Designing a minibinder against a thioesterase domain

The exposed face of a beta sheet poses an awkward chemical problem. It offers little depth for burying a side chain, and its nonpolar groups lie among polar and charged ones that are costly to strip of water. The target here, a thioesterase domain-containing protein from Paenibacillaceae, presents such a surface: strands bearing methionine and phenylalanine alongside threonine, lysine, arginine and glutamate.

Target sequence: MDDVNEQGEAVRAPAGNAPQSTGTFWDWIGCEWTEGTEGRVTVSLTVKPRHLNHIGIVHGGVYATLIDSAMGLAVMRSRPDHAVVTTNLNMHYVAPAAIGKLMVTAEIVHASRKLVTAQAKAFGEGGALCALGTGTFRVMEKQGG

Starting binder, 70 residues: NEVEELVEYYLKKVRENAGDPEEARRLAYEAKRRLAEMFEEAVSEGDEEQVRLAFKGVMKFDRVLEELSQ

Predicted complex (target, then binder):
């Protein structure tokens, strides 16, 4: 296992399986993600006018998409040979954000063979917490797998 | 500060590769990936200043990438 640099740091590949995400809701929203340490994922979004509600702040559905996606990606990375579907999503909207950048980090909180619980936090510019969420995910067999 | 040192290192690398836009972009994406990892760790540890600095660093390289795409 000699895939570390001279400083002992792991050399990590770029983010996930982008080709499978083309043309999906994820892609349409404009999300990016990077692989984090085990059990964690970072998702980001450059906020555009299409992400805003009538009063010019980020739509609650956009936060939900980012947080659900970040948690789901963390679960999929822990279960690469399985399908993962959201069975519960709970959201708390703490502060508004507008044009700019959102960054979301997600992590697994508890896992059993078929059920995984995760949490995520979304931050706006200045590092301000804007939303947090929890979710449960069912682990399912992939077709043919 | 570790975040600020990493930002300065990659800005220097990008500038050193100004004649090779594809390599400059690759370096900027690499910086963003490493900063995102620092962001995750800072959030997990509750280190608000490090969260702020890592977020700011990611935005810096967003601007670098935007400038490189003209």
């Amino acid at each position: 296992m000699d895939d570390v640099n001279e400083q002992g740091e792991a050399v990590r590949a770029p983010a996930g399986n982008a080709p499978q995400s083309t043309g999906t809701f994820w892609d349409w929203i404009g999300c990016e993600w990077t692989e984090g340490t085990e059990g964690r994922v970072t998702v980001s979004l450059t906020v555009k006018p299409r992400h805003l509600n009538h009063i010019g702040i980020v739509h609650g559905g956009v936060y939900a998409t980012l947080i659900d996606s970040a948690m789901g990606l963390a679960v999929m990375r822990s279960r690469p040979d399985h399908a993962v579907v959201t069975t519960n999503l709970n959201m708390h909207y703490v502060a508004p954000a507008a044009i700019g950048k959102l960054m979301v980090t997600a992590e697994i909180v508890h896992a059993s063979r078929k059920l995984v619980t995760a949490q995520a936090k979304a931050f706006g510019e200045g590092g301000a917490l804007c939303a947090l969420g929890t979710g449960t995910f069912r682990v399912m067999e992939k077709q043919g797998g | 500060n570790e975040v600020e040192e990493l930002v300065e290192y990659y800005l220097k690398k990008v500038r050193e590769n100004a004649g090779d836009p594809e390599e400059a972009r690759r370096l900027a994406y690499e910086a963003k990936r490493r900063l995102a990892e620092m962001f995750e760790e800072a959030v997990s540890e509750g280190d608000e200043e490090q969260v702020r600095l890592a977020f700011k660093g990611v935005m810096k390289f967003d601007r670098v990438l935007e400038e490189l795409s003209q």

All structures and effects described here are computed predictions, plausible but unverified by measurement.

The binder meets the target with helices 2 and 3. Its Phe39, Val43, Val51, Phe55 and Val58 cover a patch formed by target Met103, Thr105 and Phe123. Binder Lys32 and Asp62 form salt bridges with target Glu32 and Lys101, respectively. Each candidate is made from the best design so far, called the incumbent, and compared with it. Replacements are always in the binder.

1. What does Glu40Met do to the strength of the complex? Prediction: it strengthens it. On helix 2, the glutamate hydrogen-bonds to the backbone of target Thr37 and Thr42 and to the Thr42 side chain, and rests against target Arg40. Methionine gives up those bonds and lies across target Gly36, Arg40, Val41 and Thr42, while binder Ala36 gains contact with target Thr34. A flexible nonpolar chain probably covers these strands without the cost of partly burying a charge. This candidate becomes the incumbent.

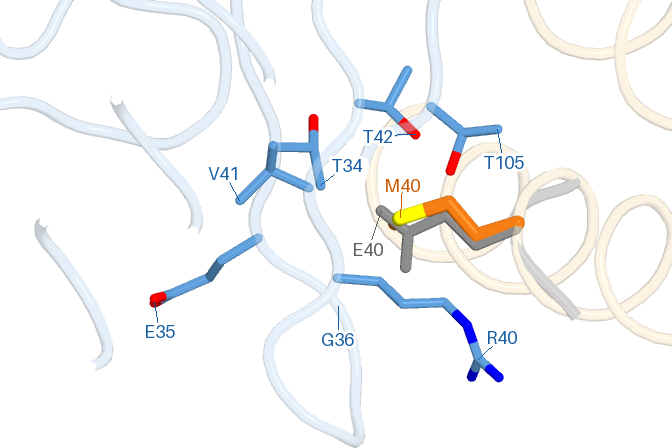
Glu40Met near target Gly36, Arg40, Val41 and Thr42, with the old side chain gray, the new one orange and target residues blue. Here and below, any dashes link polar atoms that lie close in one sampled model; a bond that most other predictions lack is treated as absent in the text.

2. Up, down or flat: where does Asp62Asn send binding? Prediction: sharply down. Asp62, on helix 3, forms a salt bridge with target Lys101, and with asparagine the binder cannot be placed reliably. The two side chains are nearly the same size, so the missing negative charge is the likely cause. Asp62 stays.

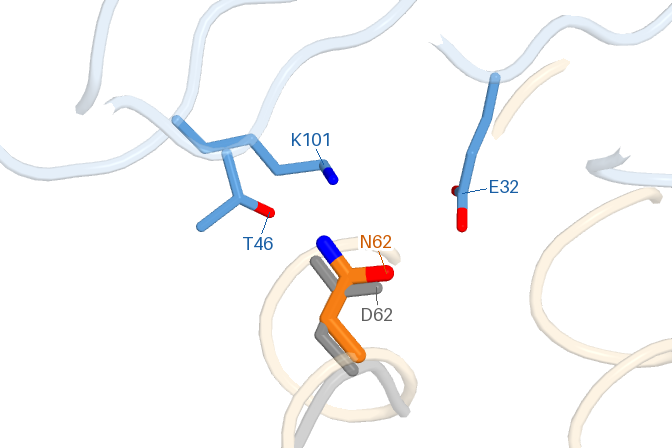
Asp62Asn laid onto the incumbent's pose, with target Glu32, Thr46 and Lys101.

3. Does Glu48Gln help or harm binding? Prediction: neither, really. Glu48, on helix 3, has no lasting contact with the target, and glutamine only grazes target Gly127. The charge seems to matter little this far out, and the incumbent stands.

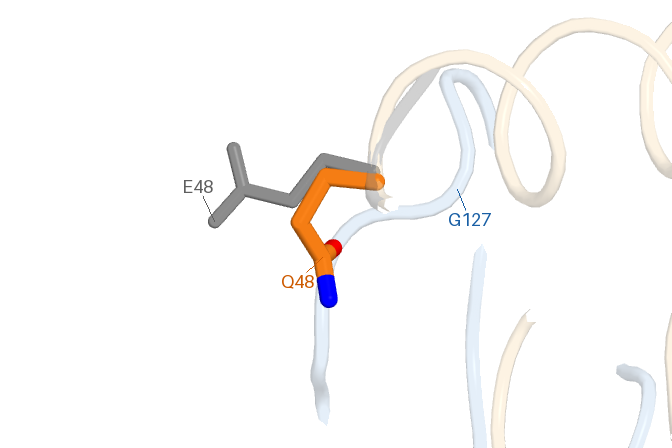
Glu48Gln near target Gly127.

4. What does Phe39Gly do to the strength of the complex? Prediction: it weakens it greatly. From helix 2, the ring sits against target Thr42, Met103, Thr105 and Phe123. With glycine, no dependable binding arrangement emerges. Removing the ring presumably uncovers the middle of the patch, and glycine may also loosen the helix. Phe39 is kept.

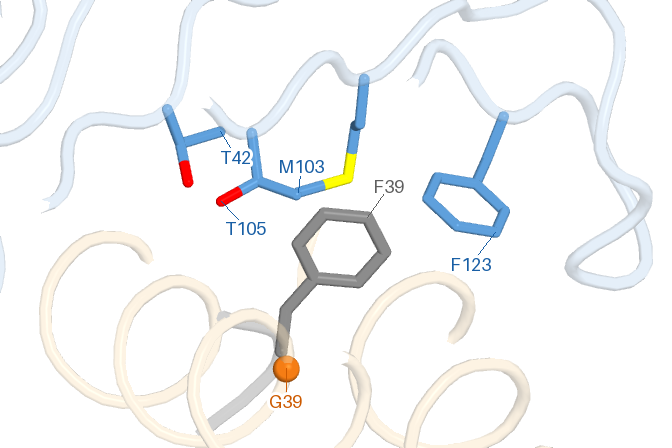
Phe39Gly laid onto the incumbent's pose, with target Thr42, Met103, Thr105 and Phe123.

5. Does binding go up, go down or stay flat with Val43Thr? Prediction: down. Both side chains reach from helix 2 to target Thr105 and Phe123, but the candidate loses the hydrogen bond between binder Ser44 and target Arg40. Threonine has roughly valine's shape with a hydroxyl in place of a methyl, which probably makes it a poorer neighbor for the aromatic ring. Val43 remains.

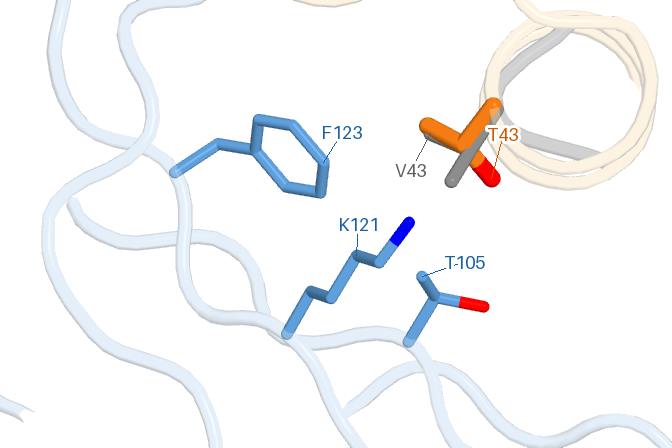
Val43Thr beside target Thr105, Lys121 and Phe123.

6. Is Phe39Leu a help or a harm to binding? Prediction: a serious harm. Where phenylalanine fits against target Thr42, Met103, Thr105 and Phe123, leucine leaves the binder's placement uncertain. Being nonpolar is apparently not enough here, and the breadth of a flat ring may be needed to span the patch. The incumbent is unchanged.

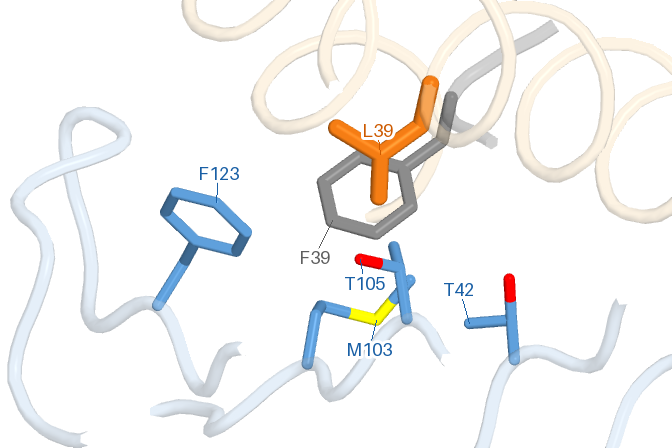
Phe39Leu with target Thr42, Met103, Thr105 and Phe123.

7. How does Met40Leu change the strength of the complex? Prediction: it weakens it. Leucine keeps methionine's contacts with target Arg40 and Val41, but loses target Gly36 and Thr42 and meets Thr105 instead, and the binder shifts. The longer, unbranched methionine seems to follow this surface better than a forked chain does. Met40 is retained.

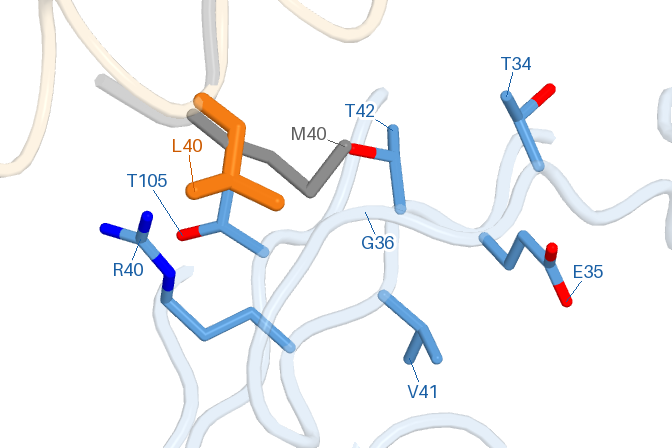
Met40Leu among target Gly36, Arg40, Val41, Thr42 and Thr105.

8. Up, down or flat: how does Ala36Gly affect binding? Prediction: down. Alanine's methyl group, on helix 2, rests on target Thr34, whereas glycine only brushes target Thr42. The cost may come from losing that small contact, from glycine's weaker tendency to form a helix, or from both. The replacement is dropped.

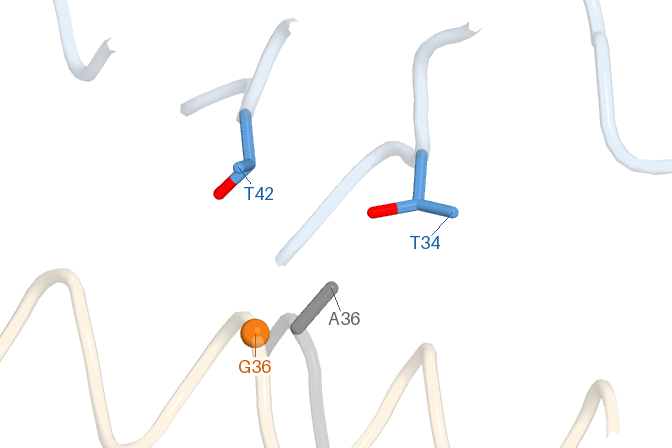
Ala36Gly next to target Thr34 and Thr42.

9. Does Lys32Met help or harm binding? Prediction: it harms it badly. The lysine, on helix 2, pairs with target Glu32, although it also lies near the like charge of target Lys101. Methionine finds no consistent partner, and the binder moves, with its Phe55 now reaching target Gly127. In this incumbent, the salt bridge appears to be worth more than relief from the repulsion. Lys32 stays.

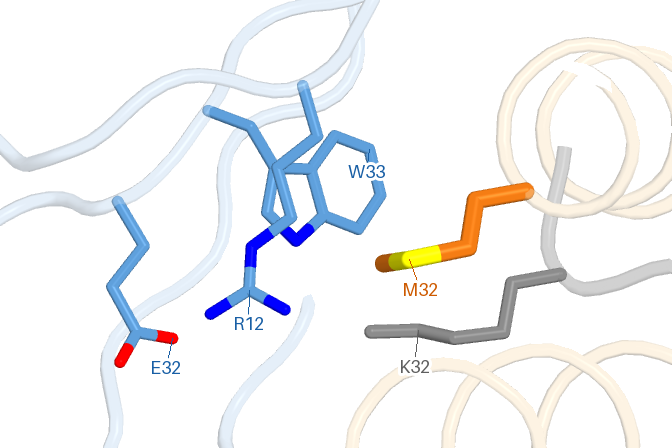
Lys32Met with target Arg12, Glu32 and Trp33.

10. What does Phe55Tyr do to the strength of the complex? Prediction: it weakens it. Phe55, on helix 3, lies against target Lys101, Met103, Phe123, Gly124 and Glu125. Tyrosine hydrogen-bonds to the backbone of target Lys101 and Gly124 and extends to Gly126 and Gly127, but leaves Phe123. Binder Ser44, Arg52 and Met59 also lose their respective links to target Arg40, Gly126 and Glu125. Satisfying the hydroxyl probably draws the ring out of place, so the new bonds cost more than they return. Phe55 is kept.

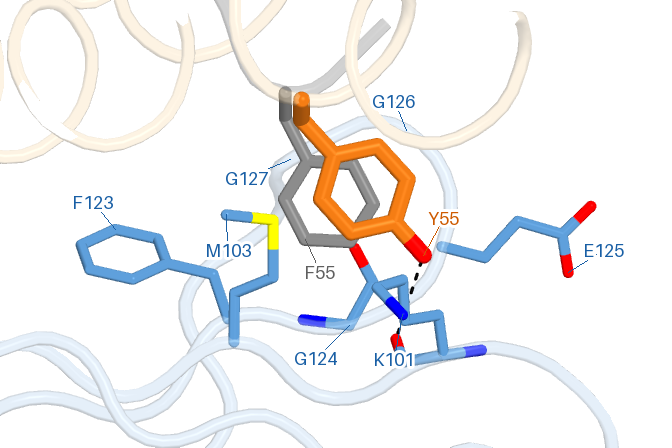
Phe55Tyr with target Lys101, Met103 and the stretch from Phe123 to Gly127.

11. Is binding up, down or flat after Tyr29Trp? Prediction: flat. Tyr29, on helix 2, makes no sustained contact in the incumbent, and tryptophan scarcely reaches target Glu32. A larger ring seems to add little when it has so little to lie against. The incumbent keeps its tyrosine.

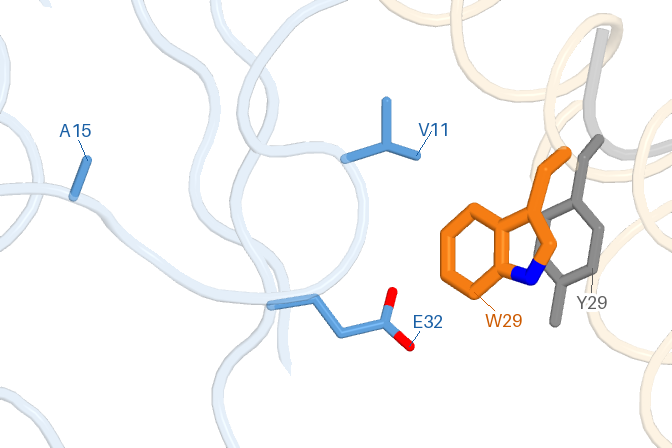
Tyr29Trp near target Val11, Ala15 and Glu32.

12. Do Arg33Leu and Phe55Tyr together help or harm binding? Prediction: they harm it severely. In the incumbent, Arg33 on helix 2 leans on target Thr34, and Phe55 covers the region around target Met103 and Phe123. The candidate has no trustworthy bound structure. Tyrosine alone is less damaging, which suggests that losing the arginine adds to the harm, though Arg33Leu is not tested by itself. Neither is adopted.

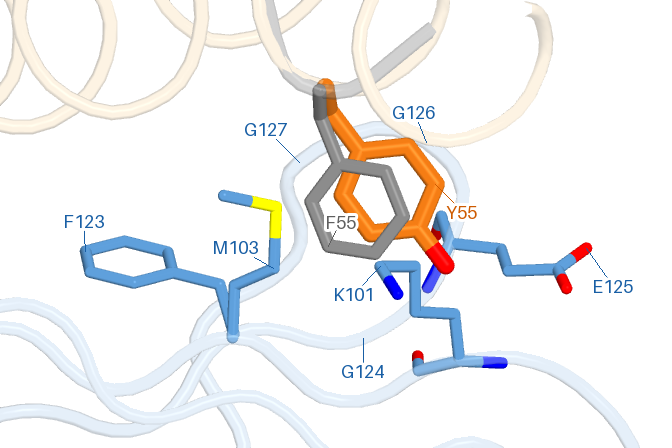
Phe55Tyr laid onto the incumbent's pose, with target Lys101, Met103, Phe123 and Gly124.

13. What do Tyr29Trp and Phe39Ile do to the strength of the complex? Prediction: they weaken it greatly. Tyr29 has no regular partner in the incumbent, while Phe39 spans target Thr42, Met103, Thr105 and Phe123. With both replaced, the binder's position is unresolved. Since Tyr29Trp alone changes little, isoleucine is the likelier cause, echoing leucine at this position. The incumbent stands.

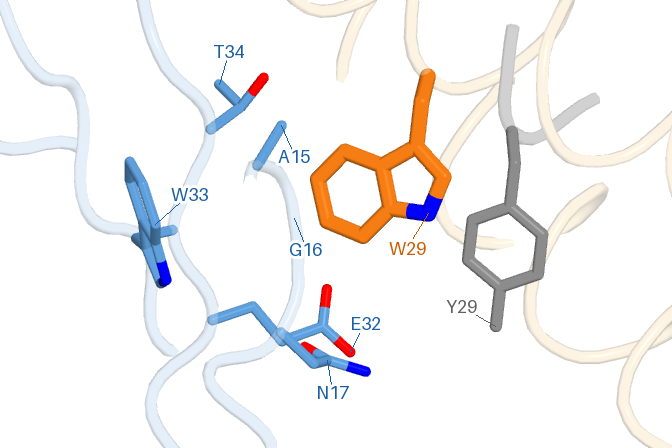
Tyr29Trp with target Ala15, Glu32, Trp33 and Thr34.

14. Up, down or flat: where do Arg33Ile and Asp62Gln take binding? Prediction: far down. The original residues touch target Thr34 and pair with target Lys101, respectively, and the candidate cannot be seated with confidence. The result fits a need for negative charge at binder position 62, but the share of each replacement cannot be separated. Both are discarded.

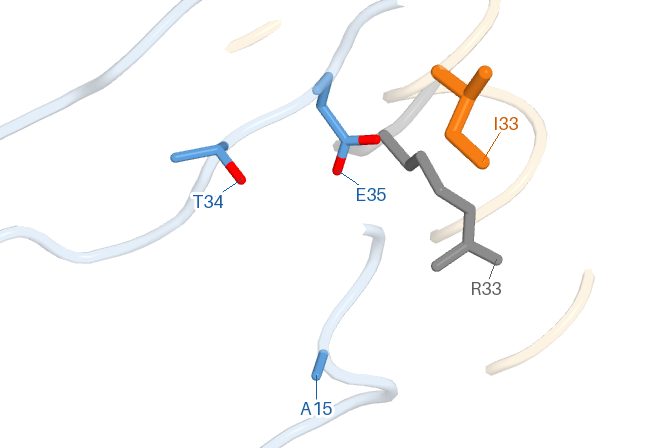
Arg33Ile near target Ala15, Thr34 and Glu35.

15. Does Phe39Tyr help or harm binding? Prediction: it harms it greatly. Tyrosine preserves the ring that lies on target Thr42, Met103, Thr105 and Phe123, yet no reliable complex results, so there are no new contacts to explain the loss. The hydroxyl may lack room, or may be buried without a partner. Phe39 remains.

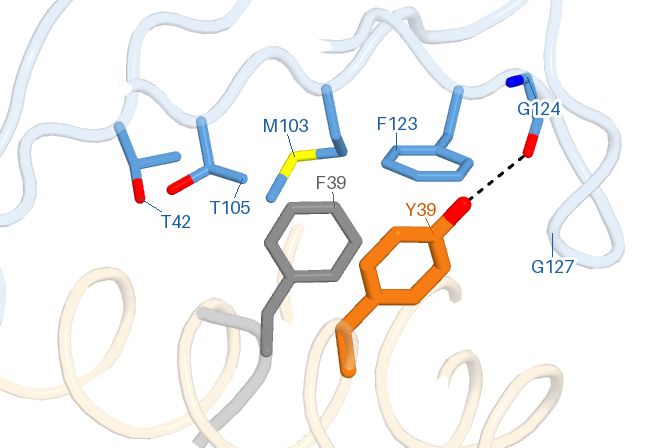
Phe39Tyr among target Thr42, Met103, Thr105 and Phe123.

16. What do Ala36Thr and Ser44His do to the strength of the complex? Prediction: they strengthen it. Both sit on helix 2. Threonine keeps alanine's contact with target Thr34 and adds target Thr42. Histidine hydrogen-bonds to target Arg40 as serine does, lies against it too, and gains a hydrogen bond to target Glu107. Elsewhere, binder Phe55 reaches target Gly127, and binder Arg52 leaves target Gly126. The larger side chains plausibly bridge gaps to the sheet, though neither can be credited alone. This candidate becomes the incumbent.

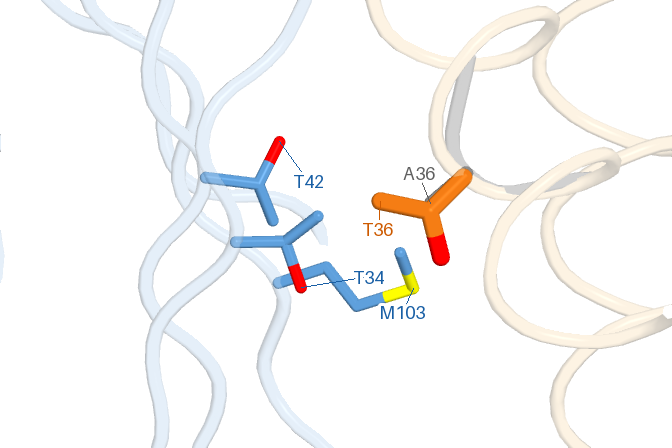
Ala36Thr beside target Thr34, Thr42 and Met103.

17. Does binding go up, go down or stay flat with Phe55Leu and Met59Ile? Prediction: down. On helix 3, leucine still meets target Met103 and Phe123 but loses the ring's reach to target Lys101, Gly124 and Gly127. Isoleucine keeps methionine's contact with target Lys101 and adds target Glu125, while binder Thr36 parts from target Thr34. Reduced coverage at position 55 is a plausible cause, but the two effects are not isolated. Neither replacement is kept.

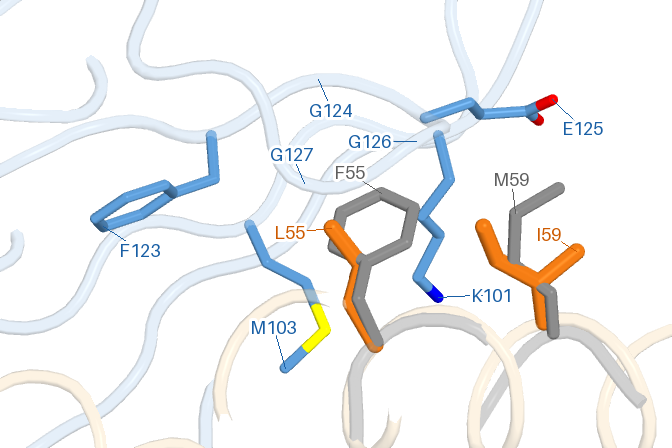
Phe55Leu and Met59Ile with target Lys101, Met103, Phe123 and Glu125.

The best design overall is candidate 16, which carries Ala36Thr, Glu40Met and Ser44His. It is predicted to bind far better than the starting design, and its interface is modelled with confidence.

Final sequence: NEVEELVEYYLKKVRENAGDPEEARRLAYEAKRRLTEMFMEAVHEGDEEQVRLAFKGVMKFDRVLEELSQ

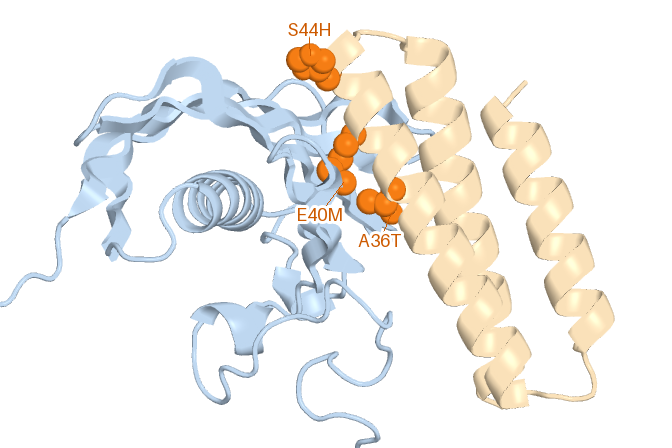
The whole final complex, with the target pale blue, the binder pale orange and the side chains that differ from the start as orange spheres.

For this target, the predictions favor a nonpolar core over target Met103, Thr105 and Phe123, built on phenylalanine at binder positions 39 and 55 and valine at 43. Position 39 looks especially strict, since every candidate that alters it fares far worse. Binder Val51 and Val58 complete the cover, though they are untested. Beside the core, methionine is preferred to glutamate or leucine at position 40, and Thr36 and His44 are favored as a pair, the histidine bonding to target Arg40 and Glu107.

The predictions also favor keeping binder Asp62 opposite target Lys101, and lysine at binder position 32. The reason for the lysine is less secure, because the final model lacks its salt bridge to target Glu32 and still places it near target Lys101. Binder Arg33 may be worth keeping, although it is changed only in combinations. Positions 29 and 48 tolerate the conservative replacements tried, with Tyr29 touching target Val11 in the final model. The changes to avoid, on these predictions, are neutralizing position 32 or 62, putting glycine at 36 or 39, exchanging a core ring for a branched chain, and introducing a hydroxyl at 39, 43 or 55.